# Designing a minibinder for the potassium binding protein Kbp

The target is the potassium binding protein Kbp: MGLFDFVSEAGEKLTEKVLGSTDNPDINKPVEISPERMNELRQQNISRMVAELDIDGEQVEVSVSGDKATLRGSAPSQEALEKIVLCAGNQHGIAQVDCQLSVDAPAAATASGAEPAASPAGESAFYTVQSGDTLGAIAKAHYGDAGKYMVIFKANEPILKDPDKIYPGQSLRIPAL

The starting minibinder is: SEEEELIYEAQVEMYFNRDLIYELLEGKMSEKQMKRFESLYDKIFEEGIKLETAKTILRKMLKIVREALAQ

Predicted starting complex, target first:
């Protein structure tokens, strides 16, 4: 069985690797889903993940065509923009994120500036997890200090749920210190 | 080992597909099917899981998906 006919980045279905010797062709039948329906599901899931970030003032439209997700609209801060990009970049089956978001000046609108994280250096680096990586090793490579792995973990919540469980192909935001 | 790699690949595949499975099956799974699917998903990630157990769990998860889609 292909657990599902979702094409992975590796181009292999999990259950074909696990069940490849079975003689029961019915257990191996794919669940057929049209390319348009798959992209609709991807779009819906990205939109749900963005909504779950609960970011005040974001105005984000998500569209998916082929293996590309396009993000249009605005985000209230650079940090918010980066988290929204992570939602799209971590959607299975998406190979490209076309970010057309702009960062608004929400401090003027809110008269506080408290909501924008005062991230003075600005933009995070983005890193794609490789096989064998740990957050500690990534922190050592980027910060020179493996002990700062929690900085990376917190910057990638809620996409990361366990600092010991990262997977090849994930996009991570590596904040500037 | 080869078995540990296959189990890890199963875990990776389930991790990336879980939310798409929920989007696909939205409104089609009963509460009982959903609780069973969640329980099986959690078992894939249990420490020390054996390959044959992982295979059995994946087959059960597929059966739930197929039943829900068959409506």
């Amino acid at each position: 069985m292909g657990l599902f006919d979702f094409v992975s980045e590796a181009g292999e279905k999990l259950t074909e690797k696990v069940l490849g010797s079975t003689d029961n062709p019915d257990i191996n039948k794919p669940v057929e889903i049209s390319p348009e329906r798959m992209n609709e599901l991807r779009q819906q899931n990205i939109s749900r993940m963005v909504a779950e970030l609960d970011i005040d003032g974001e105005q984000v439209e998500v569209s998916v065509s082929g293996d590309k997700a396009t993000l249009r609209g605005s985000a209230p801060s650079q940090e918010a923009l980066e988290k929204i990009v992570l939602c799209a970049g971590n959607q299975h089956g998406i190979a490209q994120v076309d970010c057309q978001l702009s960062v608004d000046a929400p401090a003027a609108a809110t008269a506080s500036g408290a909501e924008p994280a005062a991230s003075p250096a600005g933009e995070s680096a983005f890193y794609t997890v490789q096989s064998g990586d740990t957050l500690g090793a990534i922190a050592k490579a980027h910060y020179g200090d493996a002990g700062k792995y929690m900085v990376i973990f917190k910057a990638n919540e809620p996409i990361l749920k366990d600092p010991d469980k990262i997977y090849p192909g994930q996009s991570l935001r590596i904040p500037a210190l | 080992s080869e078995e540990e790699e296959l189990i890890y690949e199963a875990q990776v595949e389930m991790y990336f597909n879980r939310d798409l499975i929920y989007e696909l099956l939205e409104g089609k799974m009963s509460e009982k099917q959903m609780k069973r699917f969640e329980s099986l998903y959690d078992k894939i990630f249990e420490e020390g899981i054996k390959l044959e157990t992982a295979k059995t769990i994946l087959r059960k998860m597929l059966k739930i998906v197929r039943e829900a889609l068959a409506q």

All structures and binding outcomes here are computed predictions, not measurements.

## The binder's first helix and its neighbours

Is binding to Kbp preserved in the Y8R/F16L mutant? No, it is predicted to fall. In the starting binder, Tyr8 rests on target Tyr167 and Pro168, and Phe16 on target His92 and Gln170. Without these rings no reliable complex emerges, perhaps because their broad faces matter.

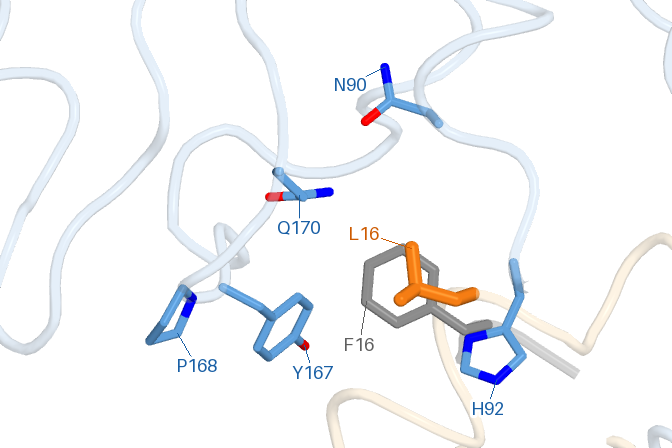
F16L near target His92 and Gln170, with the old side chain gray, the new one orange and target residues blue. Throughout, dashed lines are the polar contacts of just the one model drawn; the description keeps to bonds found in a majority of the models.

Does R18E/L20F compromise recognition of Kbp? Yes, modelled recognition suffers. Reversing the charge of binder Arg18 should relieve repulsion from target Lys161, but phenylalanine may be too bulky where binder Leu20 meets target Leu41 and Arg42. The mutant's placement is too uncertain to check.

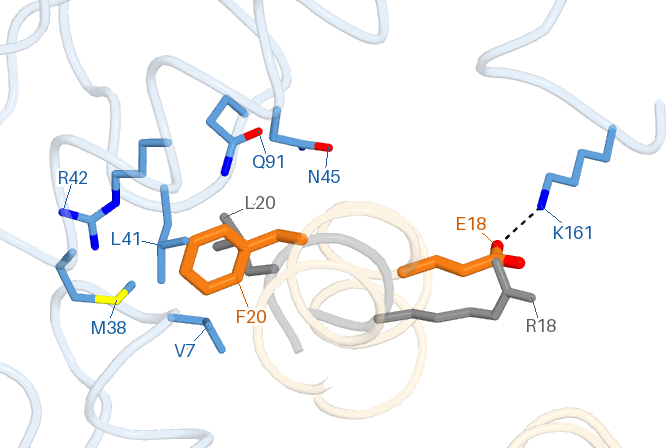
L20F and R18E, with target Leu41, Arg42 and Lys161.

How does V12P/F16Y stack up against the starting design? Behind it on predicted binding, with no settled position. Binder Val12 lies against target Tyr167, and proline there probably distorts the helix, though the hydroxyl added to binder Phe16 may also contribute.

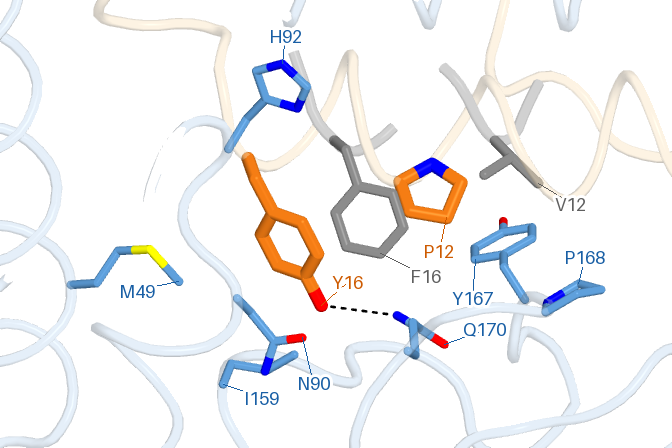
F16Y and V12P, with target His92, Tyr167 and Gln170.

Does L6F/Y15D/F16M/L20Q weaken or strengthen binding? It weakens computed binding and leaves the complex uncertain. Binder Leu6 only grazes target Lys17, so likelier causes are the changes to binder Phe16, Leu20 and Tyr15, the last of which contacts target Tyr167 and hydrogen-bonds to Gln170.

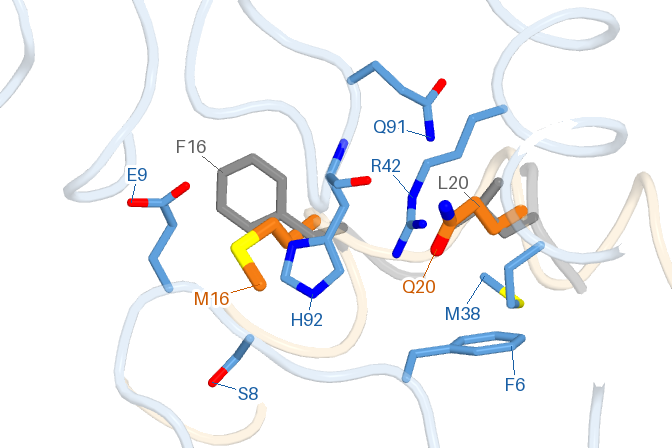
L20Q and F16M overlaid on the starting complex, near target Arg42 and His92.

## Kbp's Lys17 to Asn28 stretch and the surrounding contacts

Is binding preserved in E9D/V65W? No, the prediction is weaker, with no dependable fit. Shortening binder Glu9 may break its salt bridge to target Lys17, while tryptophan may crowd target Phe4, which binder Val65 touches.

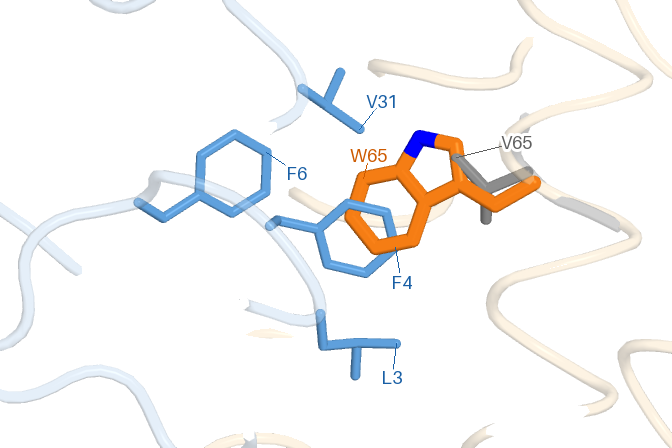
V65W overlaid on the starting complex, near target Phe4 and Val31.

Does V12T/K55R compromise recognition? No, predicted recognition improves, and this mutant becomes the current lead. Binder Lys55 leaned on target Val18 and Leu19; Arg55 hydrogen-bonds to the target backbone at Lys17 and Val18 and lies along Leu19 and Gly20. Binder Glu2 also gains a salt bridge to target Lys17, while Thr12 only skims target Tyr167. Arginine's branched donor group suits backbone carbonyls and may explain the gain, but neither replacement is tested alone.

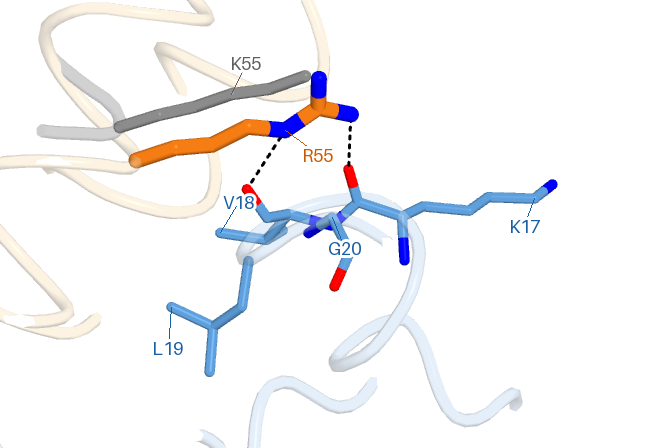
K55R beside target Lys17, Val18, Leu19 and Gly20.

How does I21V/R55F compare with the current lead? It trails in computed binding. Binder Phe55 touches target Leu14, Val18, Leu19 and Ile27 but gives up arginine's hydrogen bonds, and the smaller Val21 keeps target Phe4 while losing Leu3. The new nonpolar contacts apparently do not repay these losses.

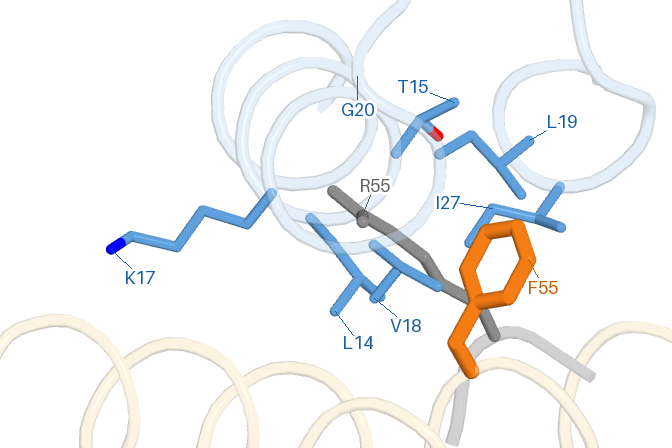
R55F among target Leu14, Val18, Leu19 and Ile27.

Does L6S/L20K weaken or strengthen binding? It weakens predicted binding sharply, leaving no credible complex. In the lead, binder Leu6 covers target Lys17 and Val18, and serine offers less surface. Binder Lys20 would bring positive charge toward target Arg42, probably a poor match.

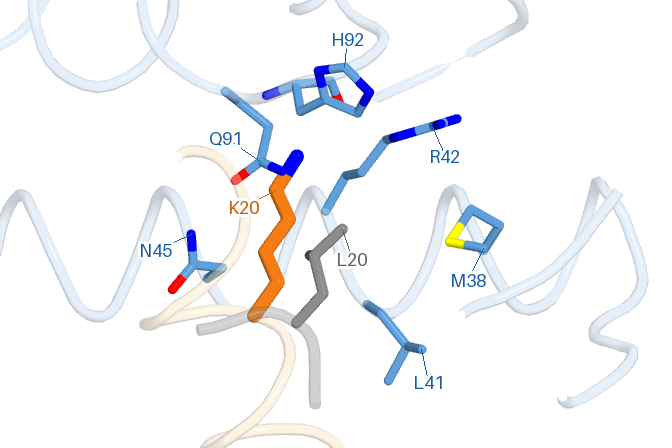
L20K overlaid on the lead's complex, near target Leu41 and Arg42.

Does binding survive F16Q/R55W/R59V/M61V? No, it is expected to drop steeply, and the placement is unresolved. Binder Arg59 hydrogen-bonds to target Asn28 and the backbone of Leu19, Gly20 and Ser21. Removing both arginines plausibly loosens this stretch, although binder Phe16 on target His92 and binder Met61 on target Phe4 change too.

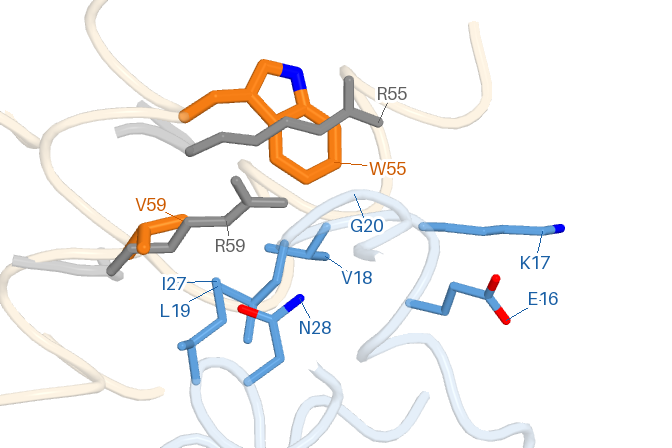
R55W and R59V overlaid on the lead's complex, near target Leu19, Gly20 and Asn28.

Does L6I/Y8R compromise recognition? No, modelled recognition is about the same, and the lead is unchanged. Binder Ile6 still covers target Lys17 and Val18. Binder Arg8 trades a glancing touch on target Pro168 for a hydrogen bond to the Ile166 backbone, while binder Glu2 loses its salt bridge. This tolerance hints that F16L was the costly part of Y8R/F16L, though the background differs.

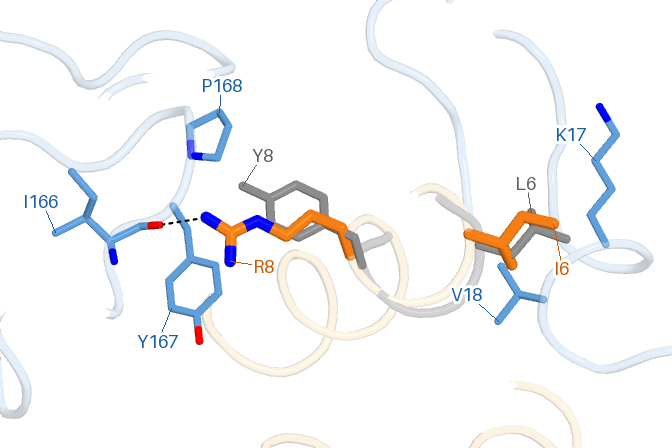
L6I and Y8R, with target Lys17, Val18 and Ile166.

How does Y8R/R59N/L62A/V65D stack up against the current lead? Far behind on predicted binding, without a trustworthy fit. Binder Leu62 and Val65 both contact target Phe4, whose ring is probably ill served by a small alanine and a charged aspartate. Asparagine also lacks the reach of binder Arg59.

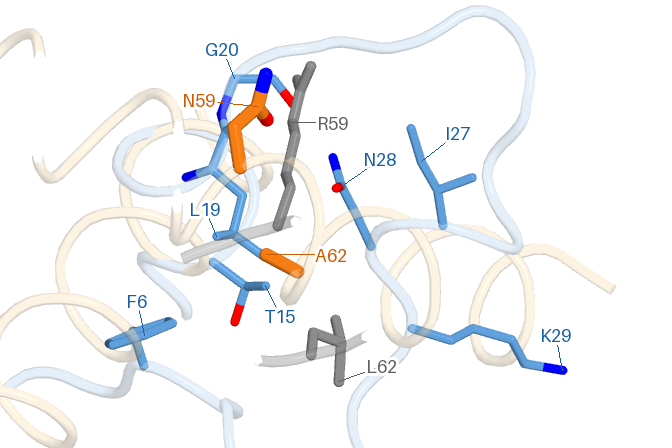
R59N and L62A overlaid on the lead's complex, near target Leu19 and Asn28.

Does Y8W/F16T/E26D/R59L weaken or strengthen binding? It greatly weakens computed binding, and no clear arrangement results. Binder Tyr8 and the loop residue Glu26 hardly engage Kbp, so suspicion falls on losing the binder's Phe16 ring and Arg59 hydrogen bonds.

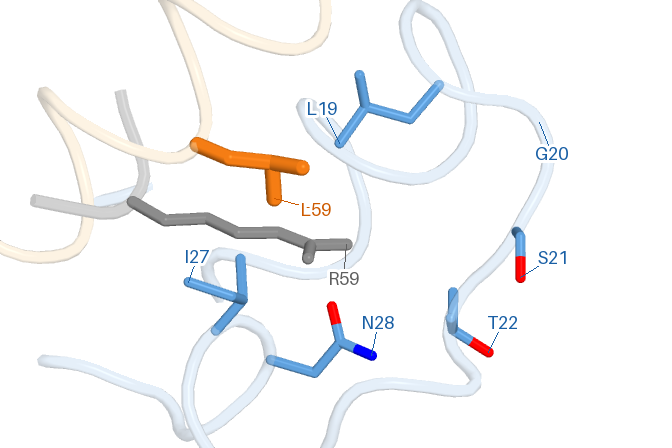
R59L near target Leu19, Gly20, Ser21 and Asn28.

## Around Kbp's Leu41, Tyr167 and Leu19

Is binding preserved in L20I/F45H? Preserved and improved in the prediction, making this the current lead. Binder Ile20 keeps leucine's contacts with target Leu41 and Arg42. In the binder's second helix, Phe45 brushed target Tyr167, whereas His45 makes a backbone hydrogen bond with target Lys165. Binder Glu13 and Leu58 also gain contact with target Phe4. Either replacement could be responsible.

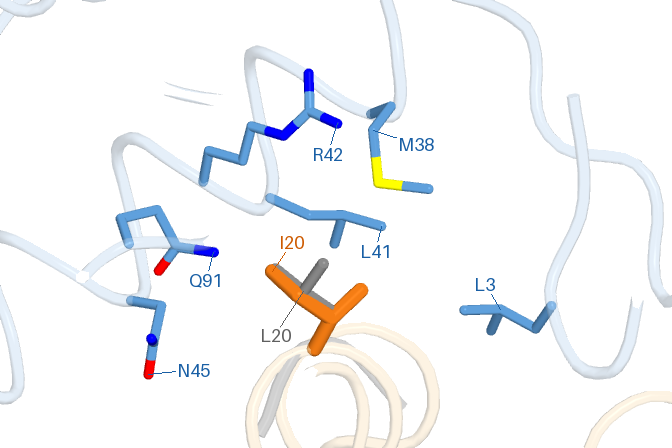
L20I beside target Leu41, Arg42 and Asn45.

Does M14F/Y15F compromise recognition? Yes, severely in the model, which finds no convincing complex. Binder Tyr15 loses the hydroxyl that presumably bonds to target Gln170, and a rigid ring replaces flexible binder Met14 against target Phe4. Crowding there is as plausible a cause as the lost bond.

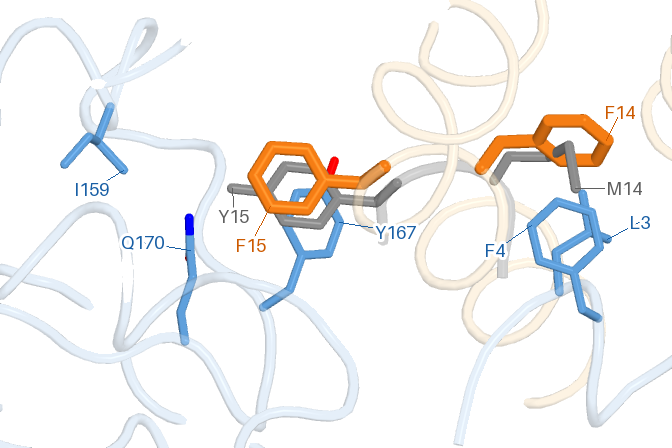
Y15F and M14F, with target Phe4, Tyr167 and Gln170.

How does Y8K/Y15W/D19G/E23L fare against the current lead? It comes out ahead on predicted binding and takes over. Binder Trp15 lacks tyrosine's hydrogen bond but spreads beyond target Tyr167 and Gln170 to Asn90 and Ile159. Binder Lys8 settles onto target Tyr167 and Pro168. Binder Gly19 and Leu23 forfeit salt bridges to target Arg48, though Leu23 stays against target Gln44 and Asn45. Broader packing may outweigh the lost polar bonds.

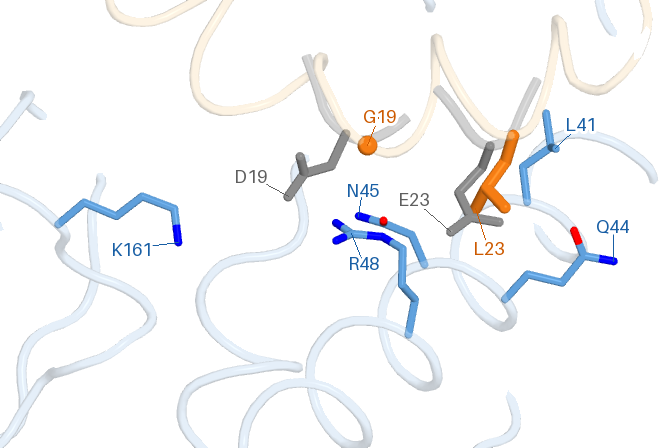
E23L and D19G near target Gln44, Asn45 and Arg48.

Does L6F/E9M/I21V/R59P weaken or strengthen binding? It is predicted to weaken it drastically, with no reliable placement. Proline cannot reproduce binder Arg59's bonds to the target backbone at Leu19 and Ser21, and may kink the third helix. The other replacements could disturb contacts with target Leu3, Lys17 and Val18.

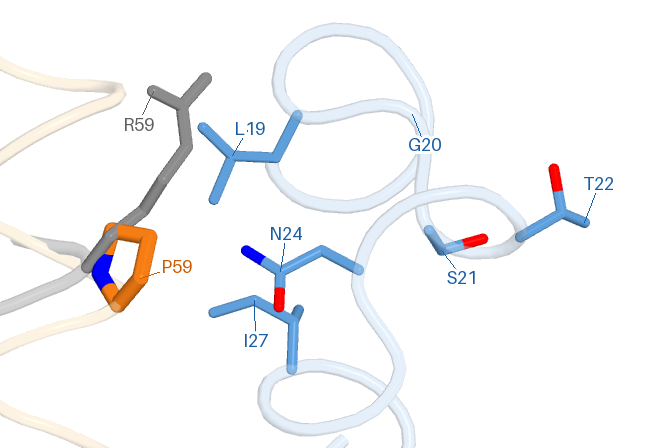
R59P near target Leu19, Ser21 and Ile27.

Is binding preserved in Q11E/F16D/L23I/R55Y? No, computed binding is much reduced and the complex is ill defined. Binder Phe16 nestles among target Asn90, His92, Gly169 and Gln170, where burying aspartate is probably costly, and tyrosine is unlikely to match binder Arg55's hydrogen bonding. The milder changes at binder Gln11 and Leu23 cannot be judged separately.

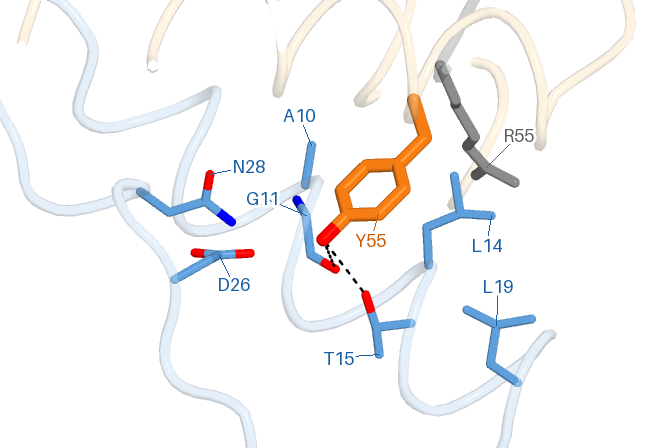
R55Y near target Leu14, Leu19 and Asn28.

## What Kbp wants from a binder

The best design combines V12T/K55R, L20I/F45H and Y8K/Y15W/D19G/E23L, and is predicted to bind far better than the start, with a confidently modelled interface: SEEEELIKEAQTEMWFNRGIIYLLLEGKMSEKQMKRFESLYDKIHEEGIKLETARTILRKMLKIVREALAQ

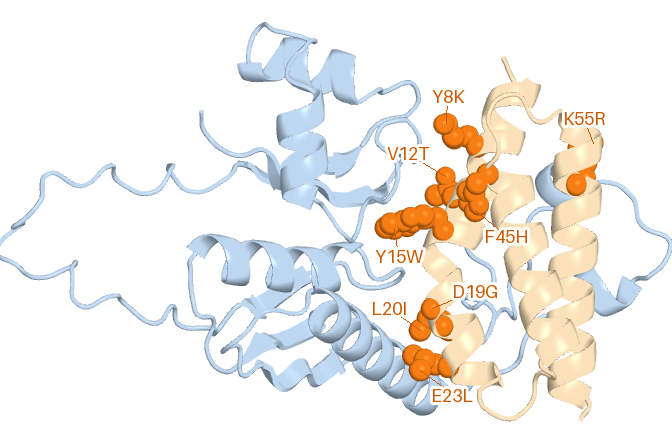
The final complex, with Kbp pale blue, the binder pale orange and side chains changed from the start as orange spheres.

On the binder's first helix, the predictions favor aromatic Trp15 and Phe16 against the target surface around Asn90, Tyr167 and Gln170. They also favor aliphatic Ile20, Leu23 and Leu24 along target Leu41 to Asn45, and Ile21 on target Leu3 and Phe4. Binder position 8 is more permissive, and salt bridges to target Arg48 appear dispensable.

On the third helix, they favor Arg55 and Arg59 donating hydrogen bonds to the target backbone between Lys17 and Ser21, with binder Leu58 and Leu62 against target Leu19.

They disfavor helical prolines, replacing binder Phe16 or either of those arginines, and aromatic, polar or charged residues at binder positions 20 and 65. Because every mutant combines replacements, each preference for a single position remains an inference.